# A nanobody against a Clostridiaceae Se/S carrier-like domain

The target is a putative Se/S carrier protein-like domain-containing protein from Clostridiaceae, and the binder is a 120-residue nanobody.

Target sequence: MQYGEGKFIIVFTSNYHAYYIEELLRRHNIDSIYKKAPRAIARSCNSAIYLSKEKDLHKALELIKQGKVPFQSVFEIHRYDKKIEYQKVLL

Starting design: QVQLVESGGGMVQPGGSLRLSCAASGFYSSYRVMSWVRRAPGKGPEWVSDISGLNDKIWYADSVKGRFTISRDNAKNTLYLQMNSLKPEDTALYYCANRRDYSPDGFSHWGQGTQVTVSS

Structure prediction before any mutation:
Amino acid sequence: MQYGEGKFIIVFTSNYHAYYIEELLRRHNIDSIYKKAPRAIARSCNSAIYLSKEKDLHKALELIKQGKVPFQSVFEIHRYDKKIEYQKVLL
Amino acid sequence: QVQLVESGGGMVQPGGSLRLSCAASGFYSSYRVMSWVRRAPGKGPEWVSDISGLNDKIWYADSVKGRFTISRDNAKNTLYLQMNSLKPEDTALYYCANRRDYSPDGFSHWGQGTQVTVSS
Repeated sequence: MQYGEGKFIIVFTSNYHAYYIEELLRRHNIDSIYKKAPRAIARSCNSAIYLSKEKDLHKALELIKQGKVPFQSVFEIHRYDKKIEYQKVLL
Repeated sequence: QVQLVESGGGMVQPGGSLRLSCAASGFYSSYRVMSWVRRAPGKGPEWVSDISGLNDKIWYADSVKGRFTISRDNAKNTLYLQMNSLKPEDTALYYCANRRDYSPDGFSHWGQGTQVTVSS
């Protein structure tokens, strides 16, 4: 079980697509957290996948591209003392 | 920590060619929008070219179209700029950068630059 927050968030428009990518990541032995995106970056209660490593994000995006899976956006999480900032990744 | 290191600059006669490289570390550039930007002596930054991450779309400034080619090698995490038919007005310090957005100053990380000098 993975404790703590991820370093990257992939936001999806469909719960089904988020679930599908999470399953593919599991089959590739990549740890991820599947849950709602933070309200700061997704007001529609979008499902998201949280990843802790840059390498894992790279693999997730590769799987998304290969499967032509729709998604909304990718964010990098930055933590400062007691402040959390989300920076959108331009793809 | 993200680092971008440019190389391949030098002195060349008009009509000559150079190939610039930008080695990226601390992230994977293959899925990020990457750019070349140049700064001529006494001038501000001038955008040269973008290459998008996911859909591999490429854009060029009008001043370099047909002469410059941007590319990347995903296995080496390296961005390139092939410069042909060089002109004295191409003389500048060339930077690679990771584009944050499409605003005029929308870059998140910069290299230190590599000097290109085209002299007749």

All structures here are predicted, and the binding outcomes are computed from them rather than measured. Numbering is sequential along each chain, not by an antibody scheme.

The binder's first loop, CDR1, lies along a target helix, where Tyr28 and Tyr31 pack and Arg32 forms a salt bridge to target Glu54. Binder Val33 makes a backbone-to-backbone hydrogen bond with target Leu90, which CDR3 also touches. In CDR2, Leu54 meets target Phe71 and Leu91.

Each candidate adds binder mutations to the working design, the best so far, and is compared with it.

## Aspartate 56 to asparagine

Asp56 in CDR2 only grazes target Lys65. The variant's predicted engagement remains about steady, and the working design stands. Asn56 is equally peripheral, which may explain why the charge matters little here.

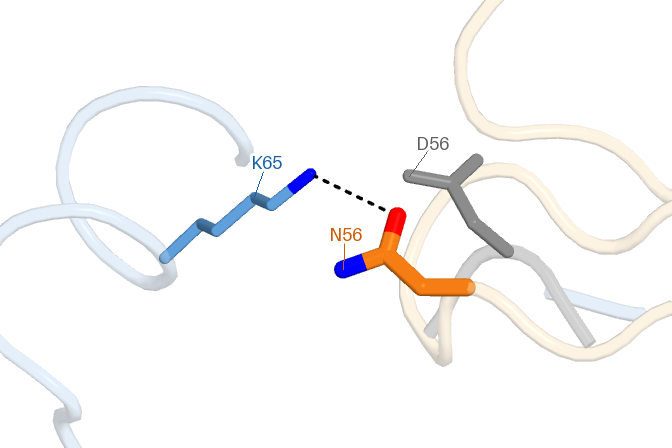
Aspartate 56 to asparagine beside target Lys65, with the old side chain gray, the new one orange and target residues blue. In every panel, a dashed line is a polar contact in that particular model; the discussion ignores those that don't recur across predictions.

## Serine 30 to glutamine, leucine 54 to phenylalanine

Ser30 brushes target His58, while Leu54 rests on target Phe71 and Leu91. Per the model, the pair greatly boosts affinity, and this becomes the working design.

Gln30 packs against target His58. Phe54 keeps leucine's partners, adds target Leu61, Ile64 and Lys65, and makes a backbone hydrogen bond to that lysine. The ring plausibly fills a hydrophobic hollow, though neither mutation is tested alone.

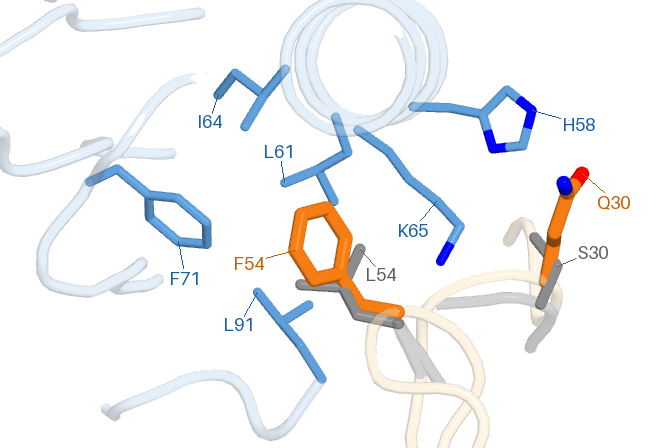
Leucine 54 to phenylalanine and serine 30 to glutamine, with target His58, Leu61, Ile64, Lys65, Phe71 and Leu91.

## Tyrosine 31 to glycine, arginine 32 to asparagine, phenylalanine 54 to glutamine

Tyr31 covers target His58, Leu61, Glu62 and Lys65, Arg32 pairs with target Glu54, and Phe54 occupies the hollow. Grafting on these mutations severely loosens the predicted grip. No reliable pose emerges, probably because two rings and a charge disappear together.

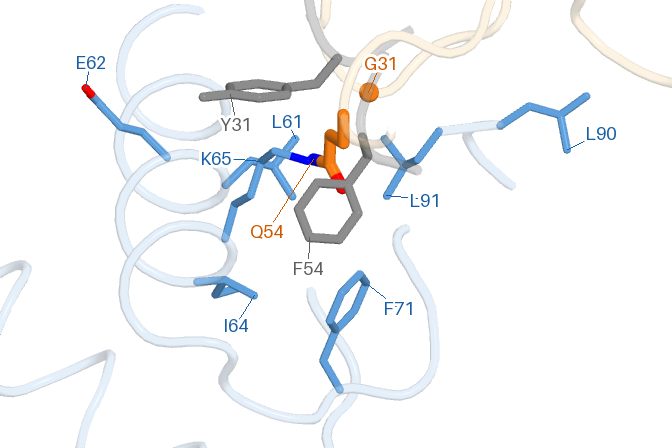
Phenylalanine 54 to glutamine and tyrosine 31 to glycine, overlaid on the earlier pose near target Leu61, Glu62 and Phe71.

## Tyrosine 28 to arginine, aspartate 56 to methionine, arginine 100 to tyrosine

Tyr28 lies against target Glu54, Lys55 and His58, Asp56 now forms a salt bridge with target Lys65, and Arg100 meets target Gln87. The combination is expected to strongly disfavor complex formation. Its pose is uncertain, but losing the bridge and placing arginine near target Lys55 could both hurt.

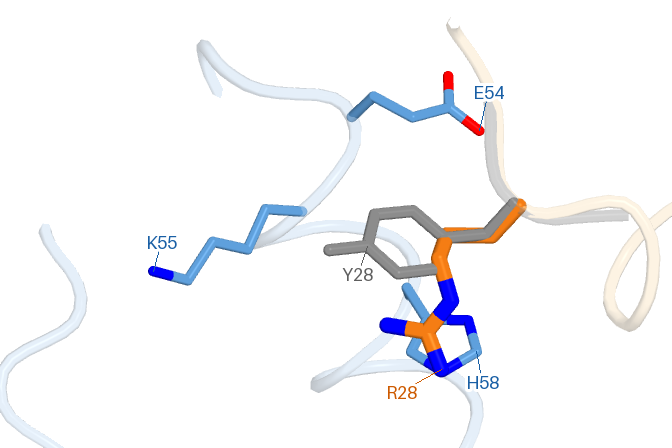
Tyrosine 28 to arginine, overlaid on the earlier pose near target Glu54, Lys55 and His58.

## Arginine 100 to valine

Arg100 in CDR3 leans on target Gln87. The variant's predicted engagement intensifies, and valine is carried forward. Val100 only skims target Gln87, Lys88 and Leu90, so contacts do not explain the gain. Less charge repulsion near that lysine is one possibility.

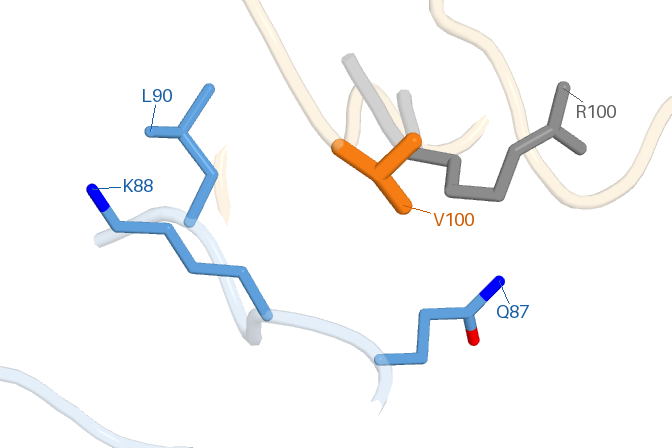
Arginine 100 to valine beside target Gln87, Lys88 and Leu90.

## Tyrosine 31 to leucine, arginine 99 to leucine

Tyr31 spans the target helix, and Arg99 rests on target Leu90. Per the model, the leucines sharply lower affinity, leaving no dependable pose. A short, branched side chain may replace neither the ring's breadth nor arginine's reach.

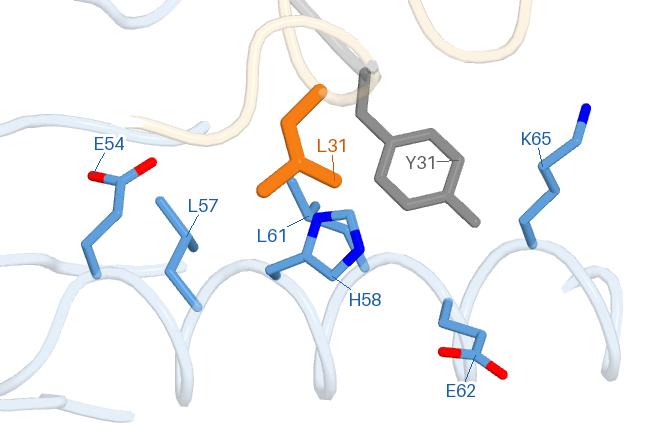
Tyrosine 31 to leucine, overlaid on the earlier pose near target His58, Leu61, Glu62 and Lys65.

## Arginine 99 to phenylalanine, valine 100 to tyrosine

Arg99 contacts target Leu90, while Val100 sits lightly alongside. These mutations greatly weaken the working design's modelled grip. The binder cannot be placed confidently, and two adjacent rings may crowd CDR3.

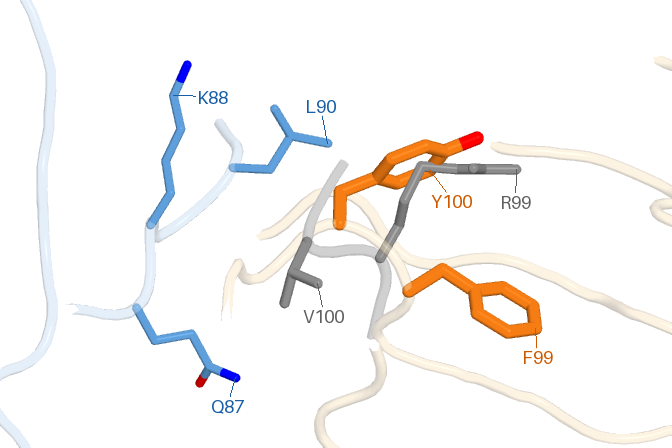
Valine 100 to tyrosine and arginine 99 to phenylalanine, overlaid on the earlier pose near target Gln87, Lys88 and Leu90.

## Phenylalanine 54 to tyrosine, aspartate 101 to valine

Phe54 fills the hollow, and Asp101 grazes target Leu90. The pair is predicted to strongly disfavor complex formation. Val101 stays marginal, while Tyr54 loses target Leu61 and Ile64. The hollow may exclude a hydroxyl, although valine could share the blame.

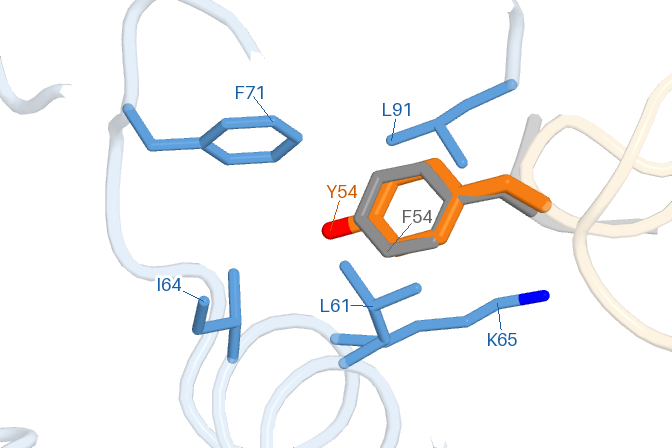
Phenylalanine 54 to tyrosine among target Leu61, Ile64, Lys65, Phe71 and Leu91.

## Phenylalanine 54 to leucine, valine 100 to threonine, aspartate 101 to asparagine

Phe54 reaches target Leu61 and Ile64, whereas Val100 and Asp101 make only glancing contacts. This candidate's predicted engagement fades sharply. Thr100 packs against target Gln87 and Asn101 remains peripheral, but Leu54 misses both helix residues, suggesting insufficient reach.

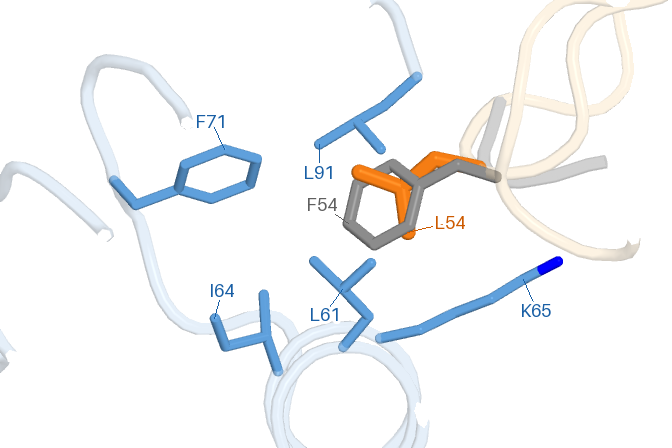
Phenylalanine 54 to leucine among target Leu61, Ile64, Lys65, Phe71 and Leu91.

## Tyrosine 28 to phenylalanine, glutamine 30 to serine, tyrosine 102 to arginine

Tyr28 contacts target Glu54, Lys55 and His58, Gln30 shares that histidine, and Tyr102 meets target Leu90. Per the model, the combination boosts affinity, and all three mutations enter the working design.

Arg102 still meets target Leu90, while Phe28 and Ser30 scarcely touch the helix. Instead, binder Phe27 settles against target Lys55 and His58, and Ser29 gains a backbone hydrogen bond to target Glu54. The benefit may come from this reseating of CDR1, though no single mutation can be credited.

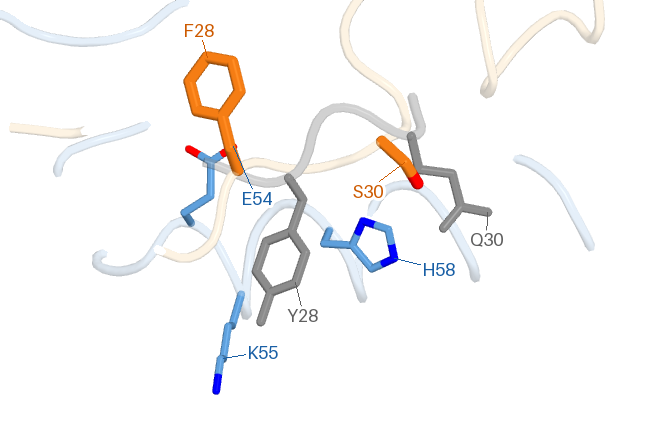
Tyrosine 28 to phenylalanine and glutamine 30 to serine beside target Glu54, Lys55 and His58.

## Asparagine 55 to glycine

Asn55 in CDR2 hydrogen-bonds to the backbone of target Leu91. Grafting in glycine greatly loosens the predicted grip, and the pose is unresolved. Removing the amide probably costs that bond and may make the loop too flexible.

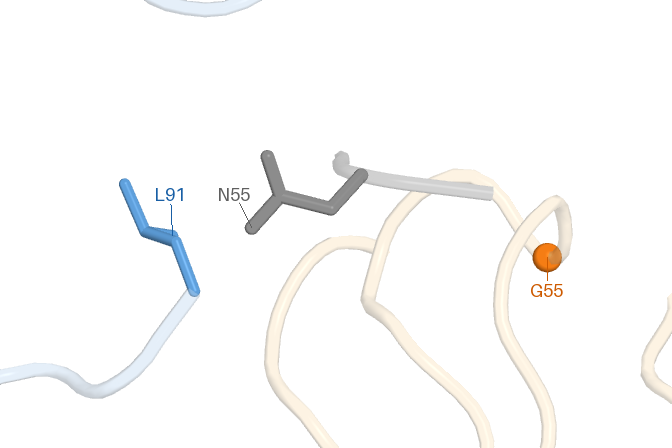
Asparagine 55 to glycine, overlaid on the earlier pose near target Leu91.

## Phenylalanine 27 to histidine

Phe27 covers target Glu54, Lys55 and His58. Histidine is expected to disfavor complex formation. His27 retains only the latter two partners, suggesting that a smaller, more polar ring covers the helix less well.

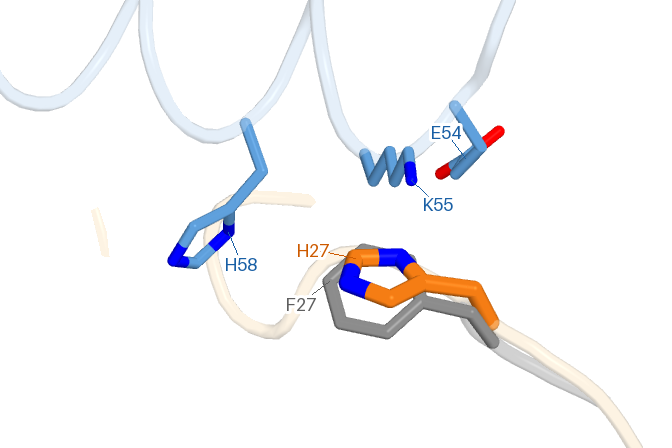
Phenylalanine 27 to histidine beside target Glu54, Lys55 and His58.

## Serine 52 to valine

Ser52 in CDR2 just reaches target Leu91. The variant's modelled engagement falls steeply, with no trustworthy pose. So faint a contact does not explain the loss, but branching may distort the loop.

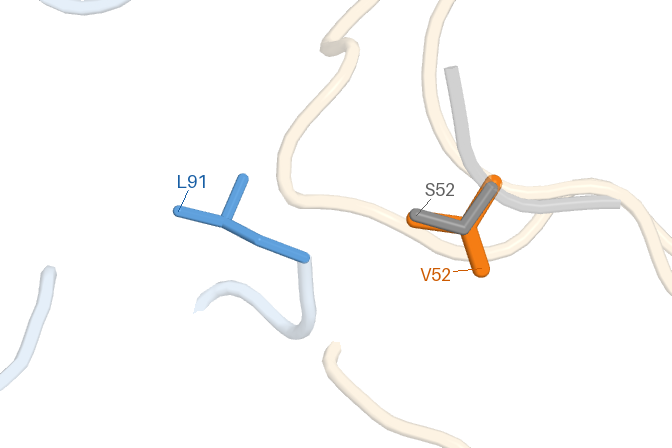
Serine 52 to valine, overlaid on the earlier pose near target Leu91.

## Phenylalanine 54 to isoleucine

Phe54 sits between the target's helix and its Phe71 and Leu91. Per the model, isoleucine drastically lowers affinity and gives no secure placement. This lone mutation suggests that the hollow needs a ring's shape as well as its hydrophobicity.

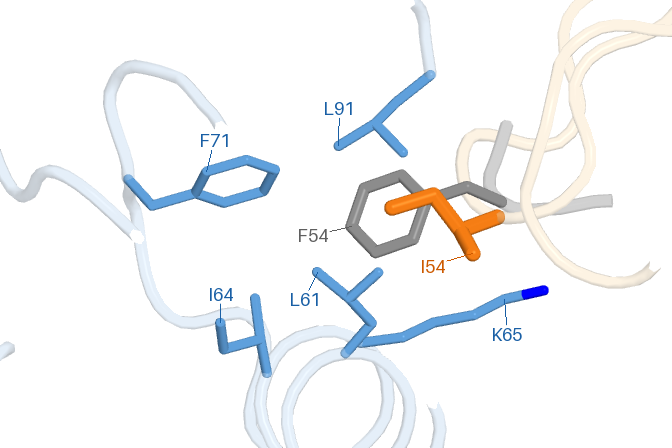
Phenylalanine 54 to isoleucine among target Leu61, Ile64, Lys65, Phe71 and Leu91.

## Phenylalanine 54 to serine, aspartate 101 to asparagine

Phe54 nests in the hollow, while Asp101 skims target Leu90. Adding these mutations severely loosens the predicted grip, leaving the pose uncertain. Small, polar serine presumably leaves the hollow empty.

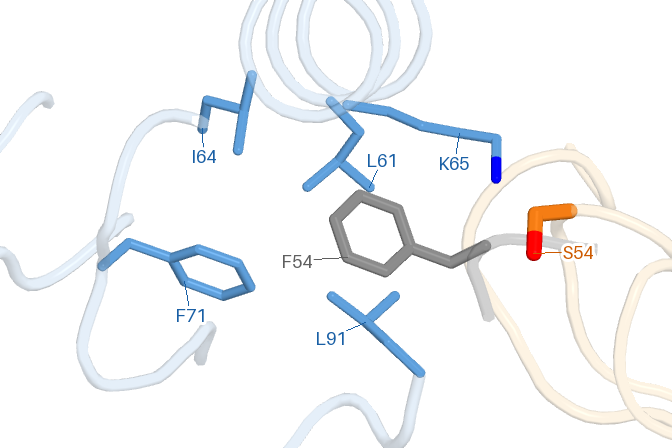
Phenylalanine 54 to serine, overlaid on the earlier pose near target Leu61, Ile64 and Phe71.

## Serine 29 to leucine

Ser29 hydrogen-bonds to target His58 and, through its backbone, to target Glu54. Leucine is predicted to strongly disfavor complex formation. Leu29 finds no stable contact, and binder Phe28 returns to the helix as Phe27 loses packing. The larger side chain apparently undoes the reseating of CDR1.

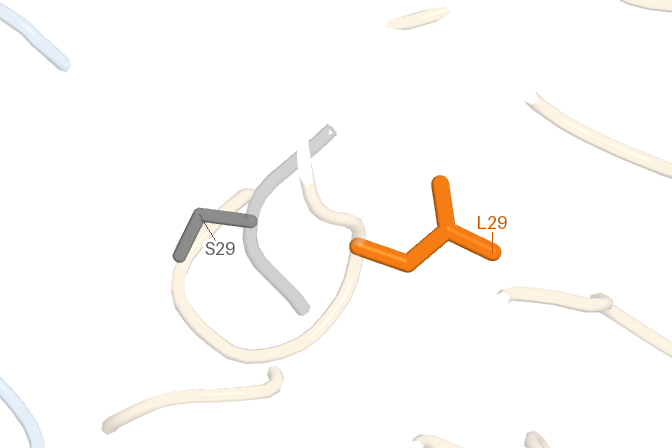
Serine 29 to leucine, with the old binder overlaid on the new pose and no target residue close enough to draw.

## Phenylalanine 27 to methionine, phenylalanine 54 to threonine, arginine 102 to asparagine

Phe27 lies on the helix, Phe54 in the hollow and Arg102 against target Leu90. This candidate's predicted engagement fades dramatically, without a reliable pose. Losing both rings is a plausible cause, given the single mutations at those positions.

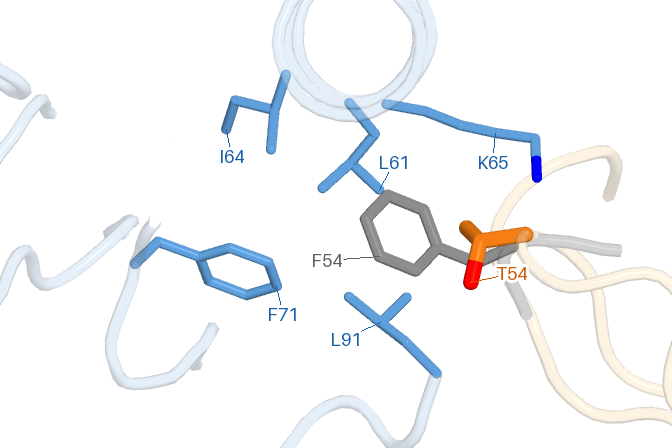
Phenylalanine 54 to threonine, overlaid on the earlier pose near target Leu61, Ile64 and Phe71.

## Tyrosine 31 to phenylalanine

Tyr31 contacts target His58, Leu61, Glu62 and Lys65. Per the model, removing its hydroxyl greatly lowers affinity. Phe31 keeps the same partners, so the contacts leave the hydroxyl's apparent importance unexplained.

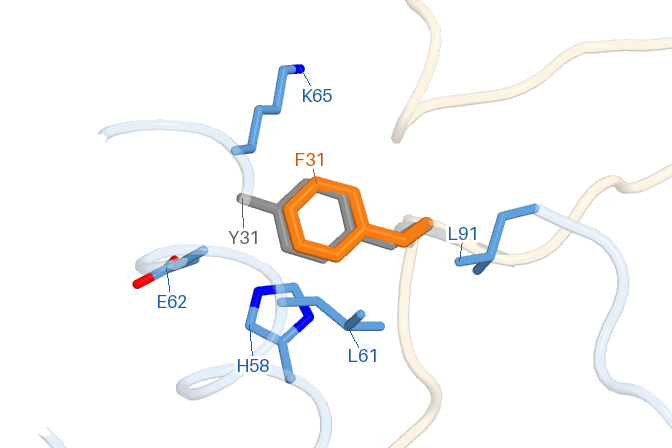
Tyrosine 31 to phenylalanine beside target His58, Leu61, Glu62, Lys65 and Leu91.

## Phenylalanine 28 to lysine, serine 29 to lysine, phenylalanine 54 to leucine

Phe28 brushes target Glu54, Ser29 bonds to the helix, and Phe54 fills the hollow. Grafting on these mutations greatly loosens the computed grip, and no clear pose results. Lost serine bonds and an underfilled hollow may both contribute.

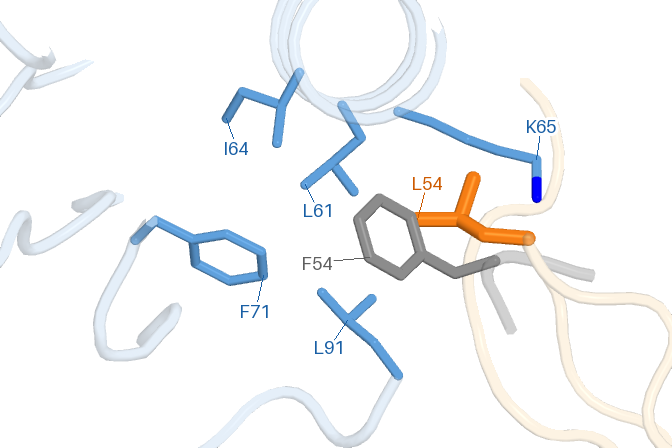
Phenylalanine 54 to leucine, overlaid on the earlier pose near target Leu61, Ile64 and Phe71.

## What the target wants

The best design differs from the start by tyrosine 28 to phenylalanine, leucine 54 to phenylalanine, arginine 100 to valine and tyrosine 102 to arginine. It has a confidently modelled interface and is predicted to bind far better.

Final design: QVQLVESGGGMVQPGGSLRLSCAASGFFSSYRVMSWVRRAPGKGPEWVSDISGFNDKIWYADSVKGRFTISRDNAKNTLYLQMNSLKPEDTALYYCANRVDRSPDGFSHWGQGTQVTVSS

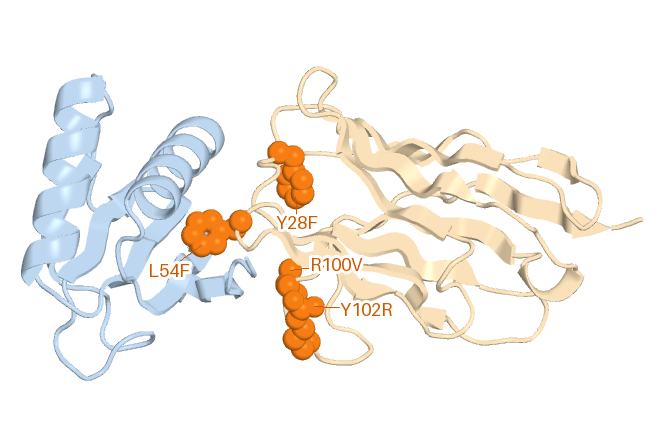
The final complex, with the target pale blue, the binder pale orange and side chains that differ from the start as orange spheres.

The predictions favor three aromatic anchors on the binder: Phe54 in the hydrophobic hollow, and Phe27 and Tyr31, hydroxyl included, along the helix. They also favor small, polar Ser29 and Ser52, and the hydrogen-bonding amide of Asn55.

In the favored pose, binder Arg32 forms salt bridges with target Glu54 and Glu76, and binder Asp56 with target Lys65. Binder Val33, Arg99 and Arg102 hold target Leu90, while position 100 fares better with valine than arginine.

The predictions argue against replacing any anchor, even with a close relative, and against added bulk at binder positions 29 and 52, glycine at 55, or paired aromatics at 99 and 100.